# Antibody Fv mutations against a Pseudomonas fimbrial protein

The target was a fimbrial protein from Pseudomonas.

Target sequence: MVQLIKIGPILPGSRLNSTAVAKATSYVHNIFGTPIPDLSANIFLPSINFLVPTCQTRDMNVNLGDIYIGKFQGIGSEAGKQDFDIRLENCPGGFTKILYRLDPINETIDSDKGIIRIDKGSDAAAGIAVRIASRDSKLKLGTQQKIPNYVGEKGTYSIPLTASYYQTGAITPGTANASLEFTIEYQ

Starting Fv, each chain numbered sequentially: VH: QVQLVQSGAEVKKPGASVKVSCKASGYNFDQSFIHWVRQAPGQGLEWMGETGSNDADTTYNEKFKGKATMTRDTSTSTAYMELSSLRSEDTAVYYCTIELTSTSVLYYWGQGTLVTVSS VL: DIVMTQTPLSLSVTPGQPASISCRSSQSSLYELGEIKLEWYLQKPGQSPKLLIYKVSNRASGVPDRFSGSGSGTDFTLKISRVEAEDVGVYYCFQKYKIQLTFGQGTKLEIK

Predicted complex (target, then binder):
Amino acid sequence: MVQLIKIGPILPGSRLNSTAVAKATSYVHNIFGTPIPDLSANIFLPSINFLVPTCQTRDMNVNLGDIYIGKFQGIGSEAGKQDFDIRLENCPGGFTKILYRLDPINETIDSDKGIIRIDKGSDAAAGIAVRIASRDSKLKLGTQQKIPNYVGEKGTYSIPLTASYYQTGAITPGTANASLEFTIEYQ
Amino acid sequence: QVQLVQSGAEVKKPGASVKVSCKASGYNFDQSFIHWVRQAPGQGLEWMGETGSNDADTTYNEKFKGKATMTRDTSTSTAYMELSSLRSEDTAVYYCTIELTSTSVLYYWGQGTLVTVSS
Amino acid sequence: DIVMTQTPLSLSVTPGQPASISCRSSQSSLYELGEIKLEWYLQKPGQSPKLLIYKVSNRASGVPDRFSGSGSGTDFTLKISRVEAEDVGVYYCFQKYKIQLTFGQGTKLEIK
Repeated sequence: MVQLIKIGPILPGSRLNSTAVAKATSYVHNIFGTPIPDLSANIFLPSINFLVPTCQTRDMNVNLGDIYIGKFQGIGSEAGKQDFDIRLENCPGGFTKILYRLDPINETIDSDKGIIRIDKGSDAAAGIAVRIASRDSKLKLGTQQKIPNYVGEKGTYSIPLTASYYQTGAITPGTANASLEFTIEYQ
Repeated sequence: QVQLVQSGAEVKKPGASVKVSCKASGYNFDQSFIHWVRQAPGQGLEWMGETGSNDADTTYNEKFKGKATMTRDTSTSTAYMELSSLRSEDTAVYYCTIELTSTSVLYYWGQGTLVTVSS
Repeated sequence: DIVMTQTPLSLSVTPGQPASISCRSSQSSLYELGEIKLEWYLQKPGQSPKLLIYKVSNRASGVPDRFSGSGSGTDFTLKISRVEAEDVGVYYCFQKYKIQLTFGQGTKLEIK
């Protein structure tokens, strides 16, 4: 499960102390093959934002699908790669850049490799994590990145990402859900 | 203490190229945007461009596209700005400066590098 | 392209007297967002530029309160309530709008 939460646009013309929150929730299937969606994203705009339009995003589900344990080649291997985009609509013009940051809801296992811990539960897999990567640049969790192709023009933008299963140890079958926070800063 | 130390002055002939370096210390280089600003003799400041943190997102002032190439090496905390096909009009002091993340202002400045282009 | 026009280009001031520098932009940066990214820098003789004011009116850390910035739309002002000898140098306004980051021509401040 991948979850995205947008936190805090900077409003022009005055200081802003509010935070925009975007939440995305994702599910991945149990690796014994019962297909239960979902990855879903919930985006919550701040209550104080009538001063400035902000980028809008939608609930998002990234379904990695079922995967057999035999697809993994040992600790550090990946399987079940799926491409997805975070689509940002109605982003404001006039800024020199717009920055985003991805933070897992659960613990980060490796911020440089984009590896996040899956949710706990009685049905959760062991020895499995989720890896998030950028398709067009190097992604580091917890670090601000430029929104691709933003040059100060109002419009719609996309952040091209990939999710996959990542082997952290000996695998025990189960569910493998993860969640991410998504933060935007306007500069 | 945050320091930006630039490479020394250069004297070049027209048509040559020059590469100015800017070594940062005491700041989170991975999270910084590095800007380049030029100042021709007796003239004002002119923004040339910026280079980003990861995968070196670079934005040029249109005036300097094709003239300047801005890069960085995170392993050495060093930014570079290369000028090609030098002309006498390229004679200037070139500054590197670090943008503060919270306010995006140009707060830390290098000492400047004089590039002189003469026959 | 955005043009930033400073007036005067040169200013000669008796110590202890006020000084005022104007900066006018050819385009407002209050486009869709309501926030103006207008800054003032001082370059003392033989030194690198140094931030004085950001977001029109906020003093940078360590800047004396005799410096103040104001303005809106396309017209901005830097004021020094009492000029001191250490204030000598060239003052630049700087506007950020989209990917156009533009300095004014500079105003040279001298002591009489």

Every structure and binding outcome here was computed, and nothing was measured.

## Step 1: heavy-chain D30Q

D30Q in CDR-H1 left predicted binding about unchanged. The aspartate had only grazed target K140, whereas the glutamine hydrogen-bonded to it. The pose shifted, and light-chain E32 gained a hydrogen bond to the target G94 backbone. These bonds brought no clear benefit, so the starting design remained the parent sequence.

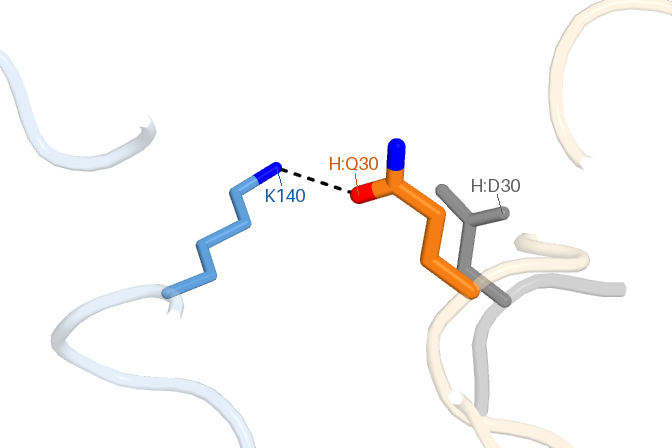
Heavy-chain D30Q beside target K140, with the old side chain gray, the new one orange and target residues blue. Each close-up shows one of several predicted models, with close polar atoms joined by dashes; the text counts only contacts that most of the models share.

## Step 2: heavy-chain D55V/D57S and light-chain L101V

Computed binding went down sharply with these mutations. In CDR-H2, D55 had made no consistent contact and D57 had rested against target K146, while L101 in CDR-L3 had touched target T96. The variant could not be placed reliably, and no single mutation could be blamed.

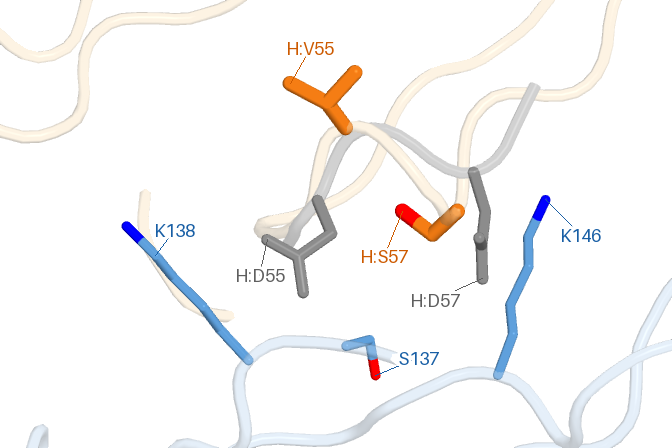
Heavy-chain D55V/D57S with target S137, K138 and K146.

## Step 3: light-chain L33M

Predicted affinity rose with L33M in CDR-L1, which entered the parent sequence. Leucine and methionine both lay against target F95, and light-chain L101 lost its hold on target T96, so the contacts did not explain the gain. The flexible, unbranched methionine may have fitted the aromatic ring better.

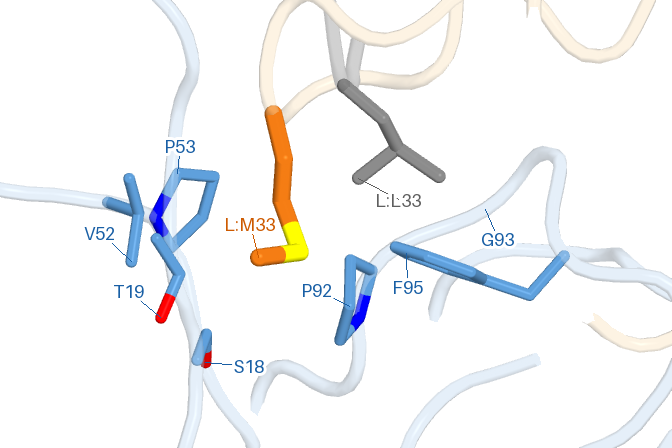
Light-chain L33M with nearby target residues, including V52, P92 and F95.

## Step 4: heavy-chain D57S/S104N and light-chain K98R

This combination came out behind in the prediction and was dropped. S57 still touched target K146 but lacked the backbone-mediated hydrogen bonds D57 made in the parent sequence. N104 in CDR-H3 sat more closely against target Q187. In CDR-L3, R98 kept the backbone bond to target G94 and added one to T96, but lost lysine's salt bridge to E153. The losses may have outweighed the gains.

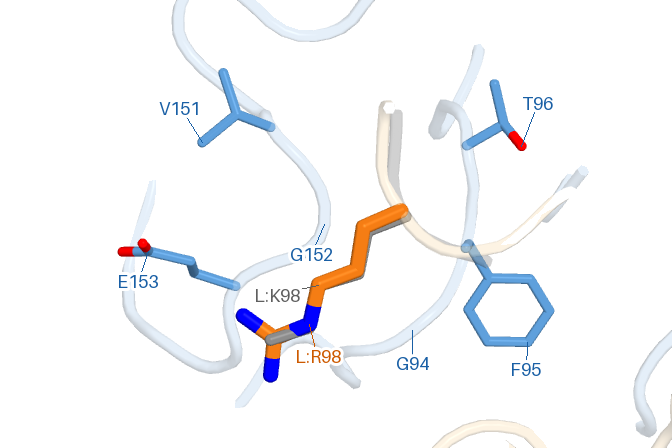
Light-chain K98R with target G94 to T96 and V151 to E153.

## Step 5: heavy-chain D30E and light-chain E32Q/K98H

Predicted binding was greatly reduced by these mutations, and no dependable complex emerged. In the parent sequence, D30 had formed a salt bridge with target K140, E32 in CDR-L1 had touched G93, and K98 had paired with E153. A shorter, mostly neutral histidine would struggle to replace that lysine, though its effect was not isolated.

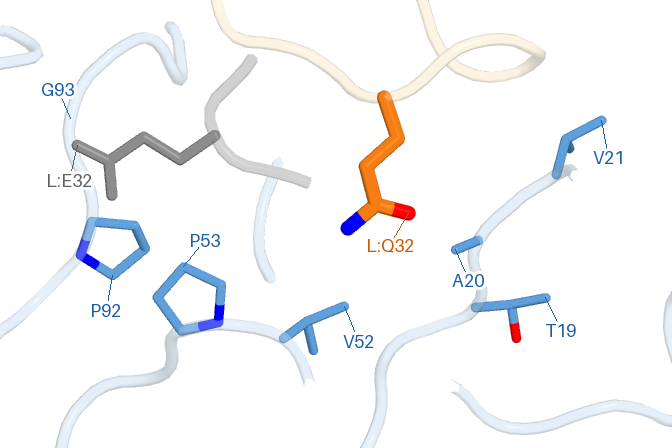
Light-chain E32Q laid onto the earlier pose, near target P53, P92 and G93.

## Step 6: light-chain K96T

K96T in CDR-L3 was predicted to be very harmful, leaving the binding mode uncertain. The lysine had only brushed target T96, too little to explain the loss. It may have supported the loop's shape or the local charge balance.

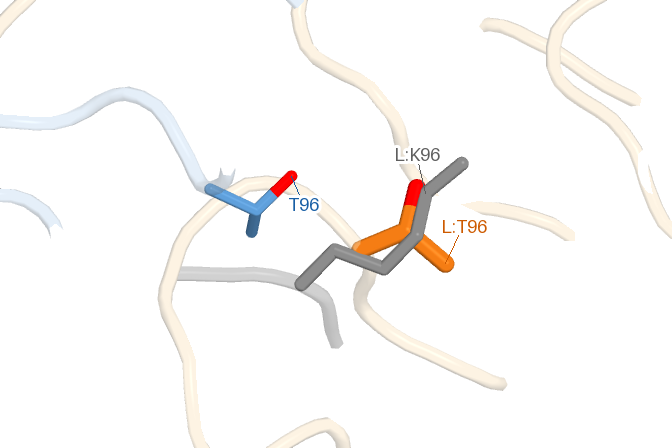
Light-chain K96T beside target T96.

## Step 7: light-chain L101S

With L101S, predicted affinity fell steeply. The leucine had been marginally in touch with target T96, and the serine made no lasting contact. As the pose moved, light-chain Y97 lost its packing against target G94, light-chain K98 lost its backbone bond there, and heavy-chain E50 stopped leaning on target K97. Leucine's nonpolar bulk probably helped position CDR-L3.

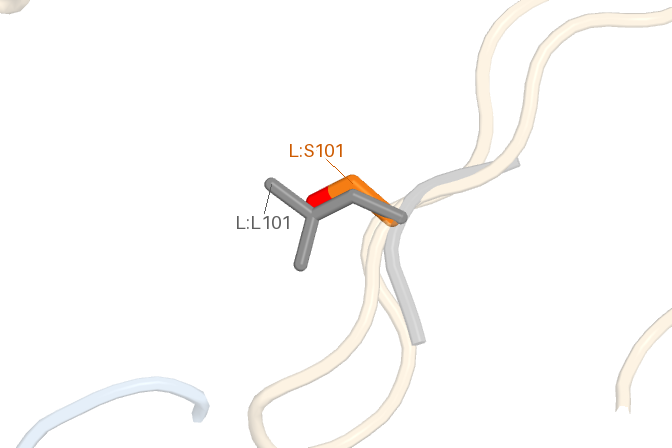
Light-chain L101S with the old binder laid onto the new pose and no target residue close enough to draw.

## Step 8: heavy-chain F33L/E99V/T101E

F33L/E99V/T101E finished far behind in the prediction, without a trustworthy pose. F33 in CDR-H1 had nestled against target K97, L99 and K146. In CDR-H3, E99 had formed a salt bridge with target K97, and the T101 backbone had bonded to Q187. Removing both a ring and an acid beside K97 was a plausible cause.

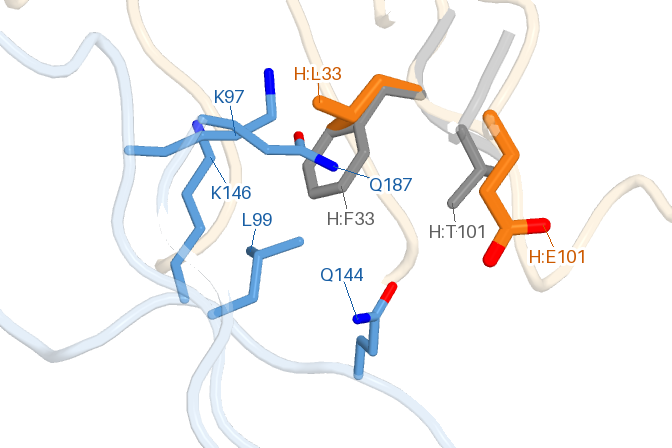
Heavy-chain F33L/T101E laid onto the earlier pose, with target K97, L99, Q144, K146 and Q187.

## Step 9: heavy-chain E50L/N54T and light-chain I99V

These mutations sent computed binding far down, and the variant found no convincing placement. In CDR-H2, E50 had made salt bridges to target K97 and K146, and N54 had hydrogen-bonded to Q145 and the K138 backbone. I99 in CDR-L3 had touched target V151. Leucine cannot balance lysine charges, making E50L a likely but unproven contributor.

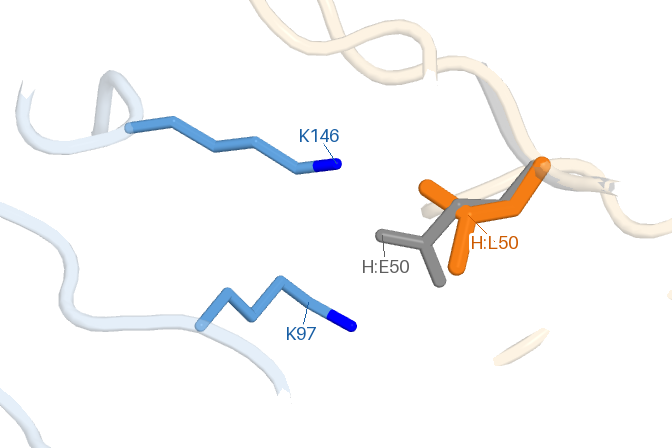
Heavy-chain E50L laid onto the earlier pose, with target K97 and K146.

## Step 10: heavy-chain S104R and light-chain E32D/I99H

Predicted binding was reduced by this set, which was not kept. R104 reached further than serine, forming a salt bridge with target E185 and hydrogen bonds to Q144 and Q187. D32 added contact with target P92 and a bond to the G93 backbone, and H99 bonded to the V151 backbone. Heavy-chain T101, however, lost its backbone bond to target Q187. That loss, or the cost of desolvating polar groups, may have outweighed the additions.

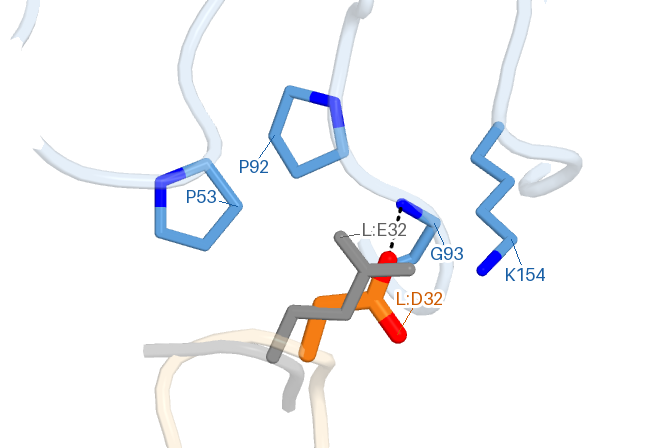
Light-chain E32D with target P53, P92, G93 and K154.

## Step 11: light-chain K98E

K98E alone caused a large fall in predicted affinity, with no well-defined complex. The lysine had lain along target G94 and G152 and formed a salt bridge with E153. Glutamate would face that acid with a like charge, suggesting that the original pairing mattered.

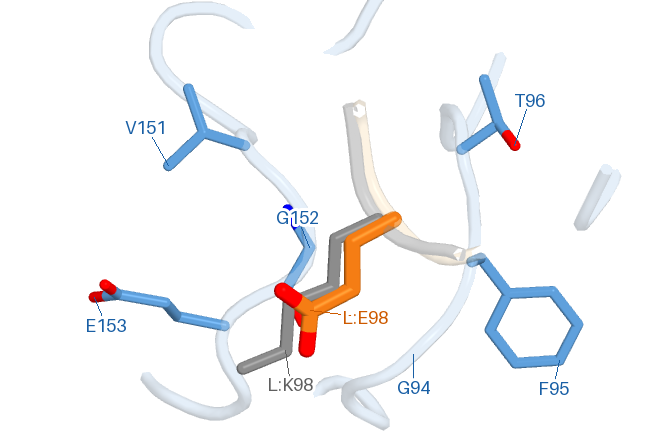
Light-chain K98E with target G94 to T96 and V151 to E153.

## Step 12: light-chain Y31N

Y31N in CDR-L1 was predicted to be helpful and joined L33M in the parent sequence. Tyrosine had made no persistent contact, but asparagine settled against target G94 and F95. Light-chain E32 gained a backbone-to-backbone bond with target G93 and contact with K154, while light-chain M33 reached target Y186. The smaller residue apparently let the loop approach more closely.

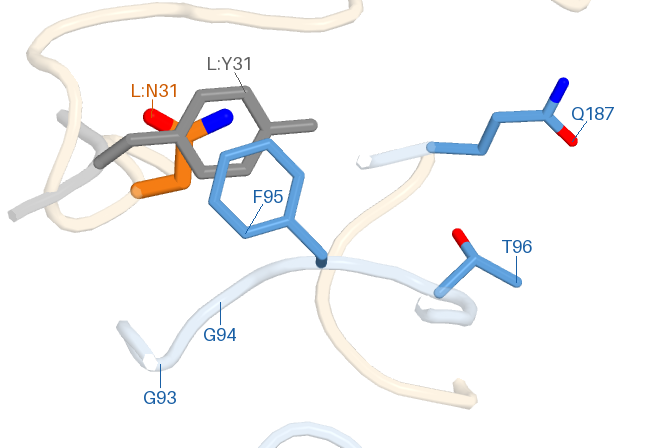
Light-chain Y31N with target G93 to T96 and Q187.

## Step 13: light-chain M33F

M33F left computed binding essentially level, so methionine stayed. Phenylalanine kept the contacts with target V52, T54, F95 and Y186 and added P53 and P92, while light-chain K37 lost its bond to the target Q187 backbone. This largely hydrophobic patch seemed to accept a ring without rewarding it.

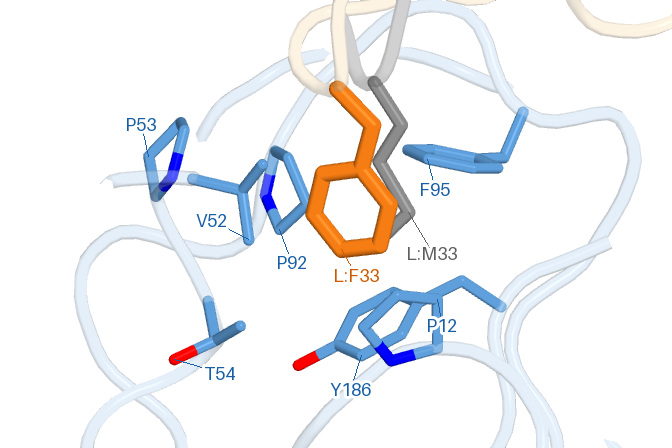
Light-chain M33F with nearby target residues, including V52, F95 and Y186.

## Step 14: heavy-chain D30L/D57E and light-chain K98L

Together, these mutations were predicted to be strongly harmful. L30 touched target K140 but could not form the salt bridge, while E57 preserved the bonds to K146. L98 stayed against target G94 and G152 but lost the E153 salt bridge and the backbone bonds to G94 and T96. Replacing charge pairs with nonpolar contact probably cost the most.

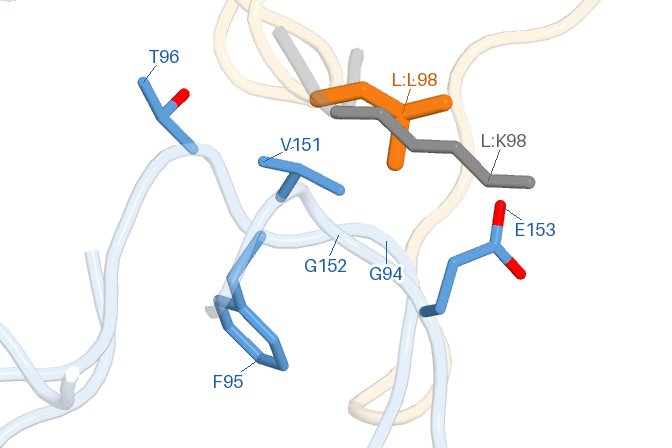
Light-chain K98L with target G94 to T96 and V151 to E153.

## Step 15: heavy-chain N54Y/T101I and light-chain E32D

This trio came out ahead in the prediction and became the parent sequence. Y54 traded asparagine's bond to the target K138 backbone for one to D112, spreading its ring across K138, L139, K140 and Q145. I101 kept the backbone bond to target Q187 and added contact with Q144. D32 retained the bonds to target G93 and formed a salt bridge with K154.

The gain came despite heavy-chain D30 nearing the like-charged target D112 and heavy-chain D57 losing its bond to the target K146 backbone. No mutation could be credited alone, and E32D had also appeared in the unfavorable step 10.

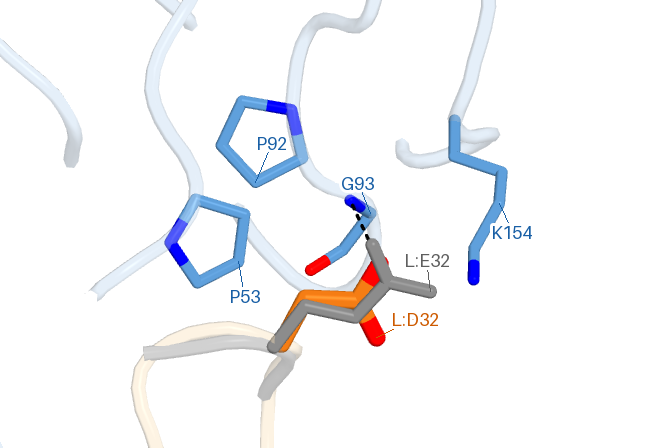
Light-chain E32D with target P53, P92, G93 and K154.

## Step 16: heavy-chain F33E/E50Y/D55Y

Computed binding went down heavily with F33E/E50Y/D55Y. The pose shifted, and E33 took over the salt bridges to target K97 and K146, which E50Y had removed, while giving up contact with target L99. Y55, replacing a peripheral aspartate, met target D136, S137 and P148. Heavy-chain Y54 lost its bond to target D112, and heavy-chain D30 its bridge to K140. Relocating the acid apparently could not replace the original arrangement.

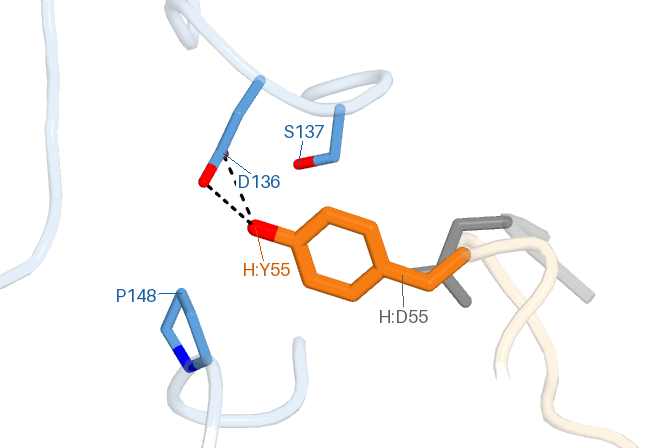
Heavy-chain D55Y with the old binder laid onto the new pose, near target D136, S137 and P148.

## What the predictions favored

The best design came from step 15, carrying heavy-chain N54Y/T101I and light-chain Y31N/E32D/L33M. Its modelled interface was confident, and its predicted binding was greatly improved over the start.

Final Fv: VH: QVQLVQSGAEVKKPGASVKVSCKASGYNFDQSFIHWVRQAPGQGLEWMGETGSYDADTTYNEKFKGKATMTRDTSTSTAYMELSSLRSEDTAVYYCTIELISTSVLYYWGQGTLVTVSS VL: DIVMTQTPLSLSVTPGQPASISCRSSQSSLNDMGEIKLEWYLQKPGQSPKLLIYKVSNRASGVPDRFSGSGSGTDFTLKISRVEAEDVGVYYCFQKYKIQLTFGQGTKLEIK

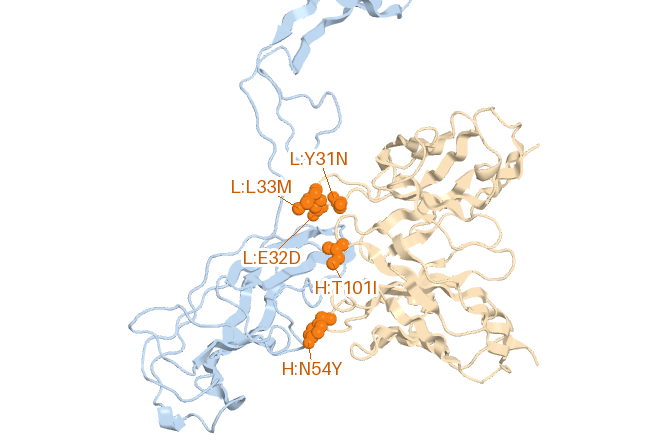
The final complex, with the target pale blue, the binder pale orange and side chains that differ from the start as orange spheres.

On the heavy chain, the predictions favored acids at positions 50 and 99 facing the target K97/K146 patch, with aromatic F33 alongside. Y54 across the target K138 region and I101 beside target Q144 and Q187 also belonged to the best design, although these heavy-chain preferences all rested on combined mutations.

On the light chain, they favored compact N31 and hydrophobic M33 or F33 at target F95, an acid at position 32 near target G93 and K154, and K98 pairing with target E153. They argued against replacing light-chain K96, K98 or L101, exchanging salt bridges for nonpolar contact, or adding polar contacts at the expense of existing backbone hydrogen bonds.